# A nanobody against an anaerobic benzoate catabolism regulator

The target is the anaerobic benzoate catabolism transcriptional regulator from Eubacteriales.

Target sequence: MNEIIKTVGERLKHCRMRKGLSQEQLAEKCGLHPTYIGQVERGEKNATIESIWKIANALELPLEVLFEKLVEYYSEEENLSAQAYNILDTLSKDDQRLMLTILNCIVKFRNK

Starting nanobody, numbered sequentially rather than by an antibody scheme: EVQLVESGGGLVQAGGSLRLSCVASGIGFRSSIMAWYRQPPGNERDWVATIYGGNTEYADSVKGRFTVSRDNAKNTLYLQMNSLEPEDTATYYCWDWSNNIWGQGTLVTVSS

Predicted complex (target, then binder):
């Protein structure tokens, strides 16, 4: 489905623009052609895994962030880990740390 | 389905202020990363600001004048625009990273 390709492209473009890079500058950083960068960003190219990895590294973008929510499980209600990630994802890094601390305390209590 | 609806655009004199809103609706909406873009007449869509967890980032052209924020209880993204200049004239769009959706846009016109 082309929706995944378009979504990855939009996310890469977003990150490039946040870093203030032109397509030409990004291409130079990752050893790809500027035309290819443009095609990937517009969802016109089914990029290789290697190309995506090079672009993401040049943008300092973790791949798990780039592919967030692109994998559907059999049922969203059955994927409690994904639901937990989505809840934490709305919080600041400091609040995420606090929530993890609380969660660890609950787990330790339950295991006693 | 998830939808984004921008509002708050209008005509304002240079030096004035506007606050844009982007209301997200739809069952199960949540997102870690949301952004504002703008499209000046006859030009490509440009990145304006991003909110990511508890962090904010701005394009150099708007830094210090624009503030992005959100109210998770209302599923609403805001863009406070101060010290507006004629160059800020554009259609402003909100974008959601997780669902890769765009709003319809709200027009901001800044007159001299």
């Amino acid at each position: 489905m082309n929706e995944i390709i378009k979504t990855v492209g939009e996310r890469l473009k977003h990150c490039r623009m946040r870093k203030g890079l032109s397509q030409e500058q990004l291409a130079e950083k990752c050893g790809l052609h500027p035309t290819y960068i443009g095609q990937v960003e517009r969802g016109e190219k089914n990029a290789t895994i290697e190309s995506i990895w090079k672009i993401a590294n040049a943008l300092e973008l973790p791949l798990e962030v780039l592919f967030e929510k692109l994998v559907e499980y059999y049922s969203e209600e059955e994927n409690l880990s994904a639901q937990a990630y989505n809840i934490l994802d709305t919080l600041s890094k400091d609040d995420q740390r606090l929530m993890l601390t609380i969660l660890n305390c609950i787990v330790k209590f339950r295991n006693k | 389905e998830v939808q984004l609806v921008e509002s708050g655009g209008g005509l304002v004199q240079a030096g004035g202020s506007l606050r844009l809103s982007c209301v997200a609706s739809g069952i199960g909406f949540r997102s870690s990363i949301m952004a504002w873009y703008r499209q000046p007449p006859g030009n490509e869509r440009d990145w304006v600001a991003t909110i990511y967890g508890g962090n904010t980032e701005y394009a150099d052209s708007v830094k210090g004048r624009f503030t992005v924020s959100r109210d998770n209880a209302k599923n609403t993204l805001y863009l406070q625009m101060n010290s507006l200049e004629p160059e800020d004239t554009a259609t402003y769009y909100c974008w959601d990273w997780s669902n890769n959706i765009w709003g319809q846009g709200t027009l901001v016109t800044v007159s001299s």

All structures and binding effects described here are computed predictions, not experimental observations.

## CDR3 and the surrounding loops

Trial 1 mutates the nanobody's Ser98 to Asn, and predicted affinity stays about level with that of the working design, here the starting sequence. This CDR3 residue keeps its backbone hydrogen bond to the target's Arg11, while trading a hydrogen bond to the target's Glu68 for packing against neighbouring Lys69. The exchange appears even, and Ser98 stays.

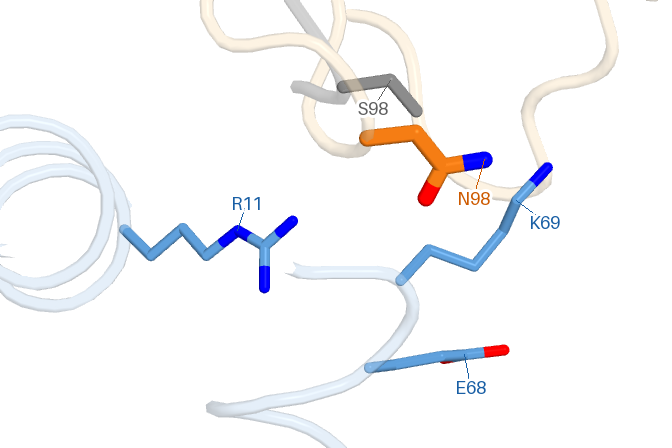
Ser98 to Asn beside Arg11, Glu68 and Lys69, with the old side chain gray, the new one orange and target residues blue. Each close-up shows one of several predicted models, with close polar atoms joined by dashes; only those that persist from model to model count as bonds in the text.

Trial 2 sets Ser31 to His, Ala35 to Gln, Glu57 to Tyr and Ser98 to Tyr against the working design, which keeps a large predicted advantage. The variant has no reliable binding pose. Tyrosine cannot reproduce the salt bridge from Glu57 to the target's Arg18, and a ring may crowd position 98, but neither explanation is tested alone.

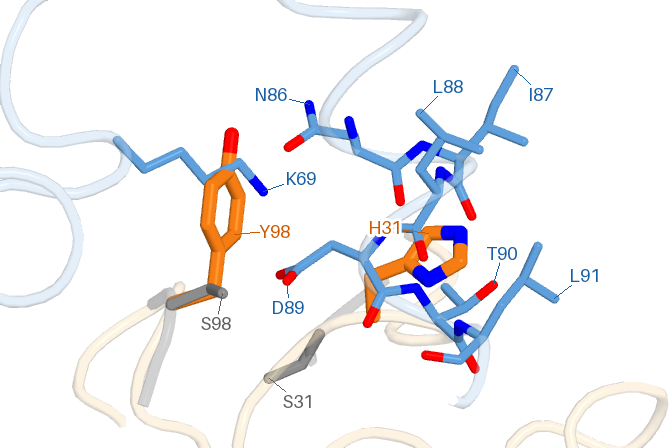
Ser98 to Tyr and Ser31 to His, overlaid on the earlier pose near the target's Lys69 and Asn86 through Leu91.

Trial 3 combines Arg30 to Asn, Ala35 to Leu, Thr50 to Val and Trp95 to Leu. In the model, this variant binds far less favorably, and its placement is uncertain. Valine lacks the hydroxyl with which Thr50 can hydrogen-bond to the target's His14. Leucine offers less surface than Trp95, which lies against the target's Glu10, Arg11 and His14. Either loss could matter.

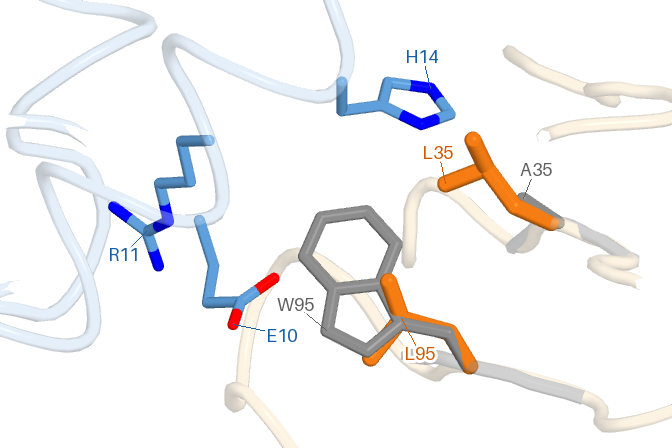
Trp95 to Leu and Ala35 to Leu, overlaid on the earlier pose beside the target's Glu10, Arg11 and His14.

With Arg30 to Tyr, Ser32 to Asn, Glu57 to Trp and Trp97 to Glu in trial 4, the nanobody is predicted to bind much less avidly. No dependable pose emerges. Trp97 normally covers the target's Arg11, His14, Cys15 and Val65, a partly nonpolar patch that probably suits a carboxylate poorly. The Glu57 salt bridge is also given up.

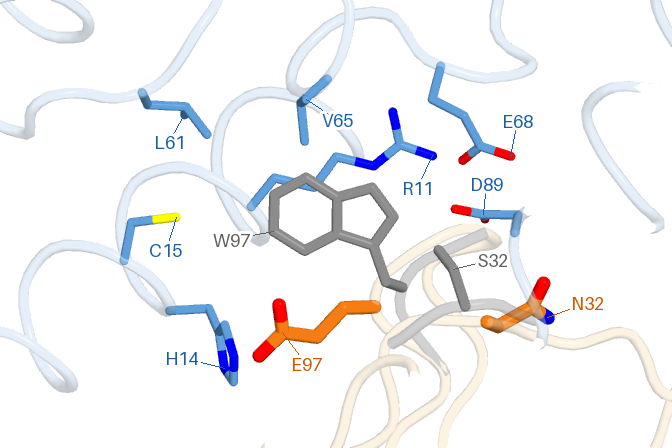
Trp97 to Glu and Ser32 to Asn, overlaid on the earlier pose with the target's Arg11, His14, Cys15, Val65 and Glu68.

Given Ser32 to Arg, Gly53 to Tyr, Trp97 to Asp and Asn100 to His, the trial 5 variant is expected to fall far short of the working design. Its position is unresolved. Positions 32 and 53 had no stable contacts, so suspicion falls on the missing Trp97 ring and on replacing Asn100, which hydrogen-bonds to the target's Thr7.

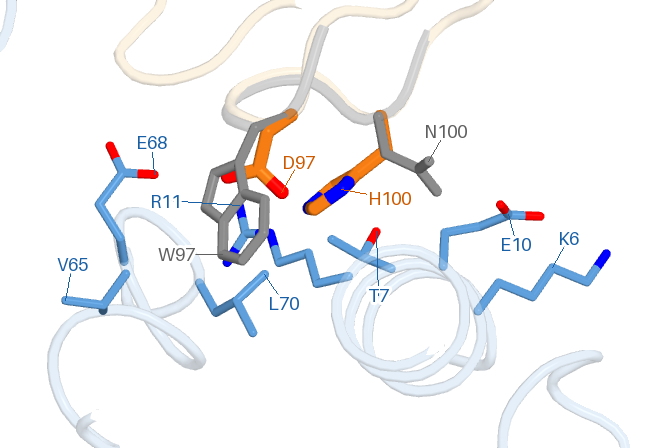
Trp97 to Asp and Asn100 to His, overlaid on the earlier pose near the target's Thr7, Glu10, Arg11 and Val65.

Trial 6 makes Gly53 to Phe, Glu57 to Asp and Trp95 to Tyr, which together weaken predicted binding greatly and leave no trustworthy pose. Two mutations look conservative, yet aspartate may not reach the target's Arg18, and tyrosine covers less than tryptophan. Losing Gly53 could also strain CDR2.

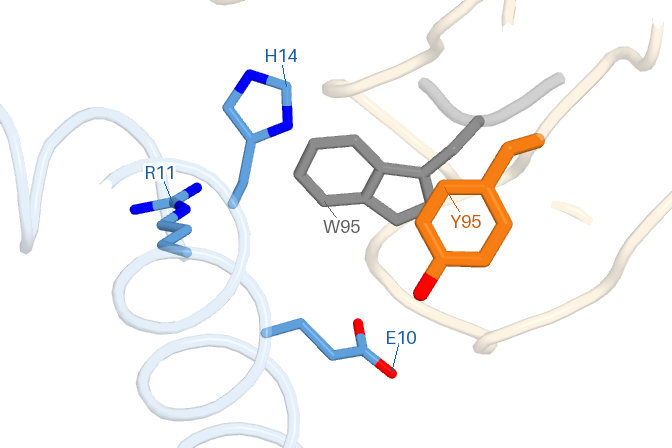
Trp95 to Tyr beside the target's Glu10, Arg11 and His14.

## Positions 50 and 98

In trial 7, Ile33 to Val, Thr50 to Ile and Ser98 to Pro send predicted affinity far below that of the working design. The model finds no convincing arrangement. Isoleucine's side chain cannot hydrogen-bond to the target's His14, and proline may distort the backbone that engages the target's Arg11.

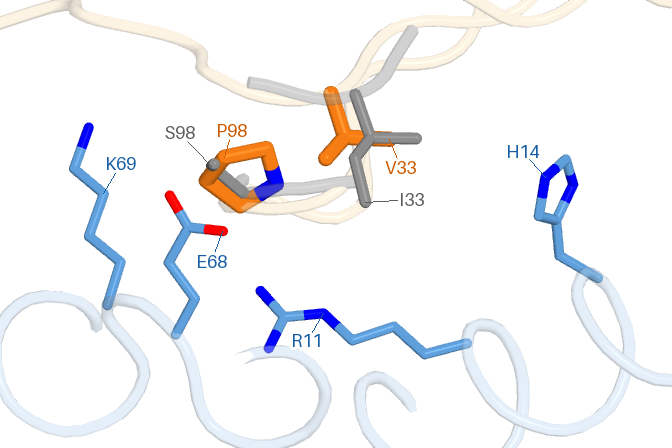
Ser98 to Pro and Ile33 to Val near the target's Arg11, His14, Glu68 and Lys69.

Trial 8 compares Ser31 to Gly, Ala35 to Val, Thr50 to Val and Asn100 to Glu with the working design, and the prediction heavily favors the latter. The variant lacks a credible pose. Position 50 again loses its polar group, while Glu100 would bring negative charge near the target's Glu10. Their separate effects are unknown.

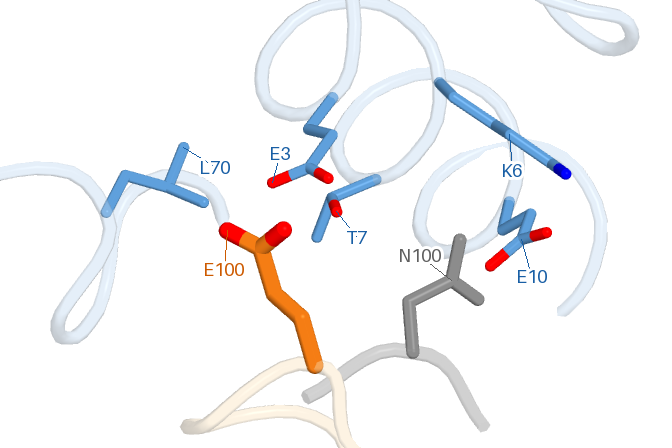
Asn100 to Glu among the target's Glu3, Lys6, Thr7 and Glu10.

Trial 9 introduces Gly28 to Asp, Arg30 to Gly, Thr50 to Glu and Ser98 to Thr, and the modelled variant binds more favorably. Glu50 retains the hydrogen bond to the target's His14 and forms a salt bridge with its Arg18, while Glu57 loses its own. Thr98 keeps the backbone bond to the target's Arg11 and trades the Glu68 bond for packing on Lys69.

Asn100 loses its hydrogen bond to the target's Thr7, and positions 28 and 30 make no lasting contact. One carboxylate serving two target residues may help, but no mutation is isolated. All four enter the working design.

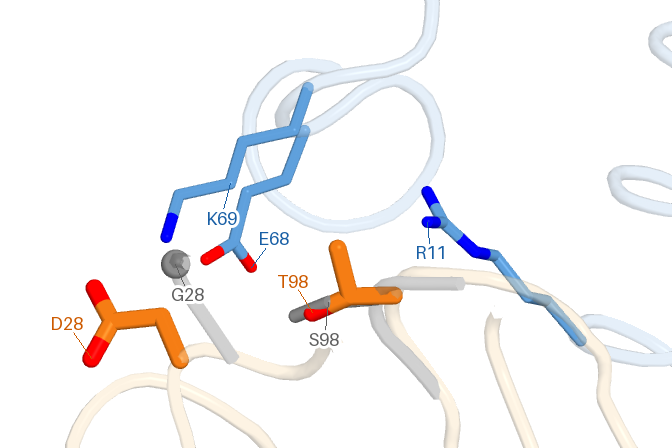
Ser98 to Thr and Gly28 to Asp, with the target's Arg11, Glu68 and Lys69.

With Asp28 to Thr, Glu50 to Thr and Thr98 to Asp in trial 10, the nanobody is predicted to bind much as before. Thr50 still hydrogen-bonds to the target's His14, and Glu57 resumes the salt bridge to its Arg18. Asp98 pairs with the target's Lys69 but approaches the like-charged Glu68, so attraction and repulsion may cancel. The working design is unchanged.

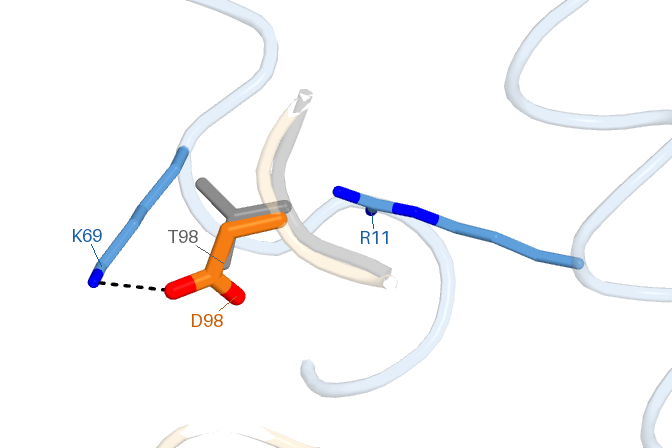
Thr98 to Asp beside the target's Arg11 and Lys69.

## The CDR3 side chains and their neighbours

Given Asn99 to Lys alone, the trial 11 variant is expected to surpass the working design. Neither residue touches the target consistently at this stage, so the contacts do not explain the gain. Lys99 is carried forward.

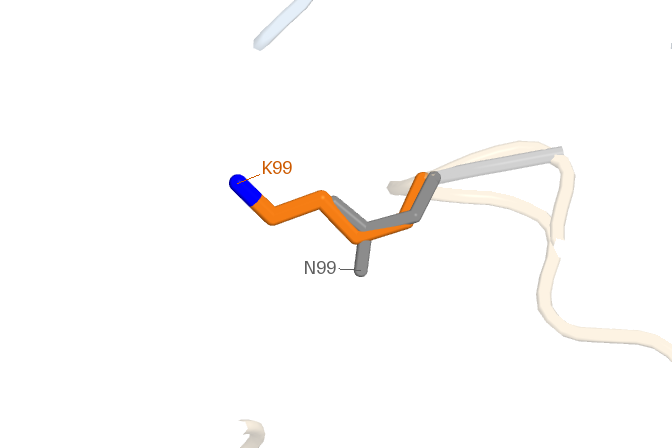
Asn99 to Lys, with no target residue close enough to draw.

Trial 12 changes only Trp95 to Arg, which sharply weakens predicted binding and leaves the pose uncertain. The tryptophan was resting against the target's Glu10 and His14. Arginine might seem a natural partner for that glutamate, but the result suggests that the site needs a broad ring more than an opposite charge.

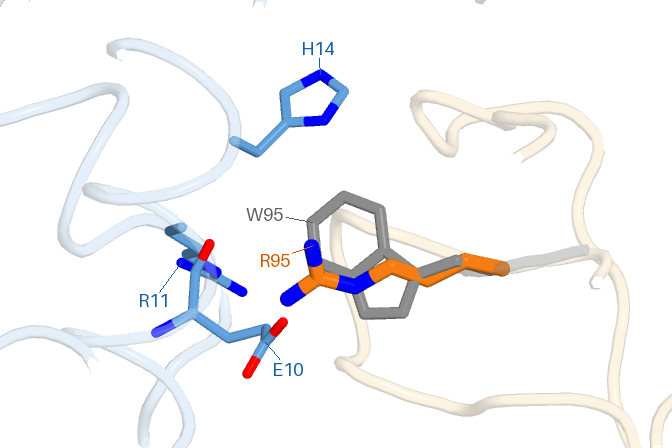
Trp95 to Arg, overlaid on the earlier pose beside the target's Glu10, Arg11 and His14.

In trial 13, Glu50 to Asp leaves predicted affinity about level. The shorter acid preserves both the hydrogen bond to the target's His14 and the salt bridge to its Arg18, against which Glu57 now packs. Either length apparently serves, and Glu50 stays.

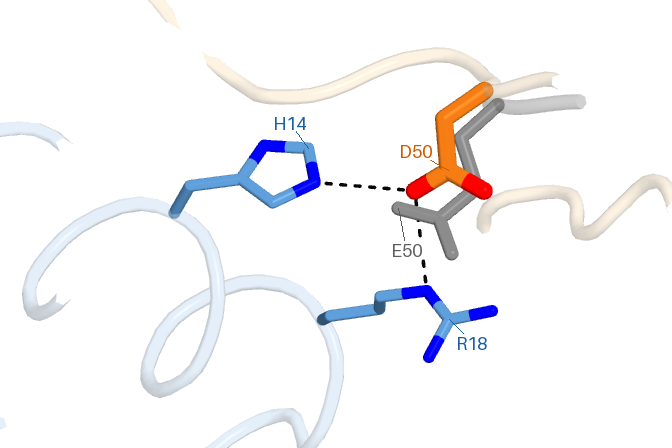
Glu50 to Asp beside the target's His14 and Arg18.

Trial 14 tests Ser31 to Asn, Trp95 to Tyr, Trp97 to Phe and Asn100 to Ser, and the predicted advantage lies far on the working design's side. No reliable pose remains. Both tryptophans become smaller aromatics, suggesting that ring size matters. However, Ser31, now hydrogen-bonded to the target's Lys69, and Asn100, packed against its Thr7 and Glu10, change too.

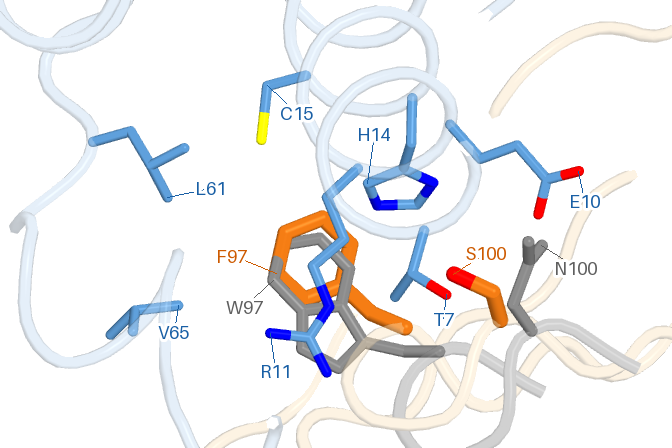
Trp97 to Phe and Asn100 to Ser near the target's Thr7, Glu10, Arg11, His14, Cys15 and Val65.

## The rim around His14 and Arg18

Trial 15 brings Ile33 to Leu, Tyr52 to Glu and Asn55 to Arg, and the modelled variant binds more favorably. Leu33 grazes the target's His14 and now also its Arg18, while Glu52 makes no stable contact. Arg55 sits near the like-charged Arg18, Ser31 loses its bond to the target's Lys69, and Glu50 stops packing on His14. These contacts do not account for the gain. All three mutations are kept.

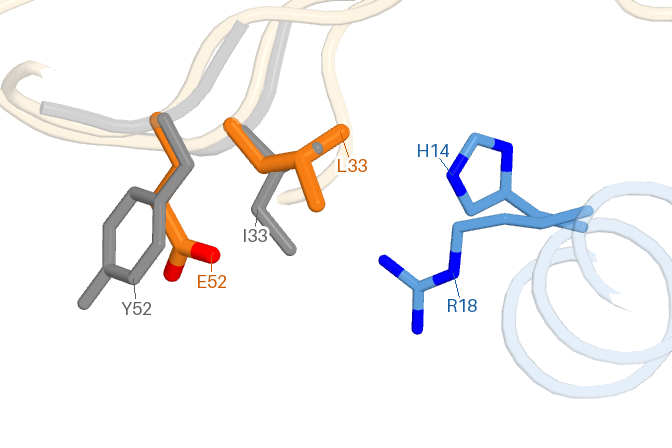
Ile33 to Leu and Tyr52 to Glu, with the target's His14 and Arg18.

With Leu33 to Asp, Ala35 to Gly and Asn100 to Pro in trial 16, the nanobody is predicted to bind much less avidly. Asp33 approaches the target's negative Glu68, and Gly35 loses a light touch on its His14. Pro100 preserves packing on the target's Thr7 and Glu10. Trp97 gains contact with Glu68, but Trp95 no longer packs on Glu10 or Arg11. Repulsion and looser packing are plausible causes, and the variant is set aside.

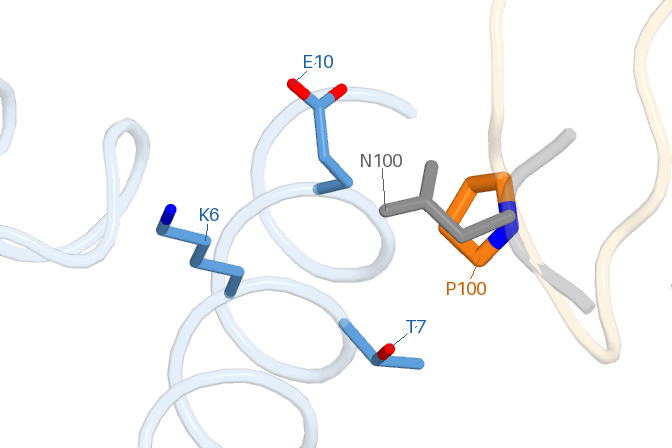
Asn100 to Pro beside the target's Lys6, Thr7 and Glu10.

## What the target asks of a binder

The best design comes from trial 15 and is predicted to bind far better than the start, with a confidently modelled interface. It carries Asp28, Gly30, Leu33, Glu50, Glu52, Arg55, Thr98 and Lys99.

Final sequence: EVQLVESGGGLVQAGGSLRLSCVASGIDFGSSLMAWYRQPPGNERDWVAEIEGGRTEYADSVKGRFTVSRDNAKNTLYLQMNSLEPEDTATYYCWDWTKNIWGQGTLVTVSS

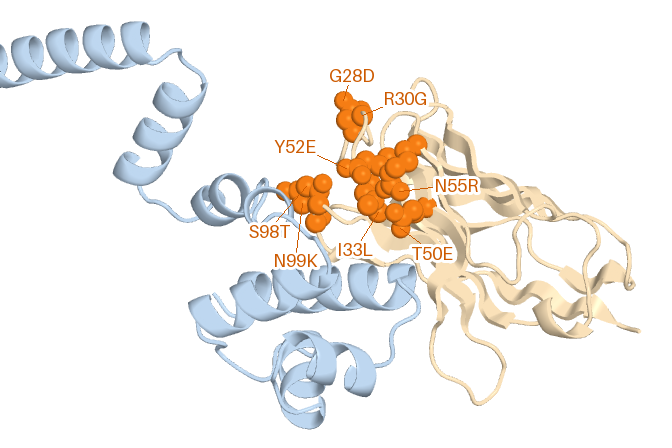
The final complex, with the target pale blue, the nanobody pale orange and side chains that differ from the start as orange spheres.

The predictions favor tryptophan at nanobody positions 95 and 97, together covering the target's Glu10, Arg11, His14, Cys15 and Val65. Every variant replacing either fares far worse, although only Trp95 is tested alone. The framework adds Tyr37, hydrogen-bonded to the target's His14, and Trp47, packed against its Arg18.

Position 50 suits a side chain that can hydrogen-bond to the target's His14, with an acid at 50 or 57 pairing with its Arg18. Position 98 accepts small polar residues that preserve the backbone bond to the target's Arg11. Lysine is favored at 99 and lies against the target's Tyr73 in the final model, while Asn100 covers its Thr7 and Glu10.

The predictions argue against shrinking or charging the tryptophan positions. More tentatively, since these mutations only appear in combination, they discourage nonpolar residues at 50, tyrosine or proline at 98, an acid at 33 and replacement of Asn100.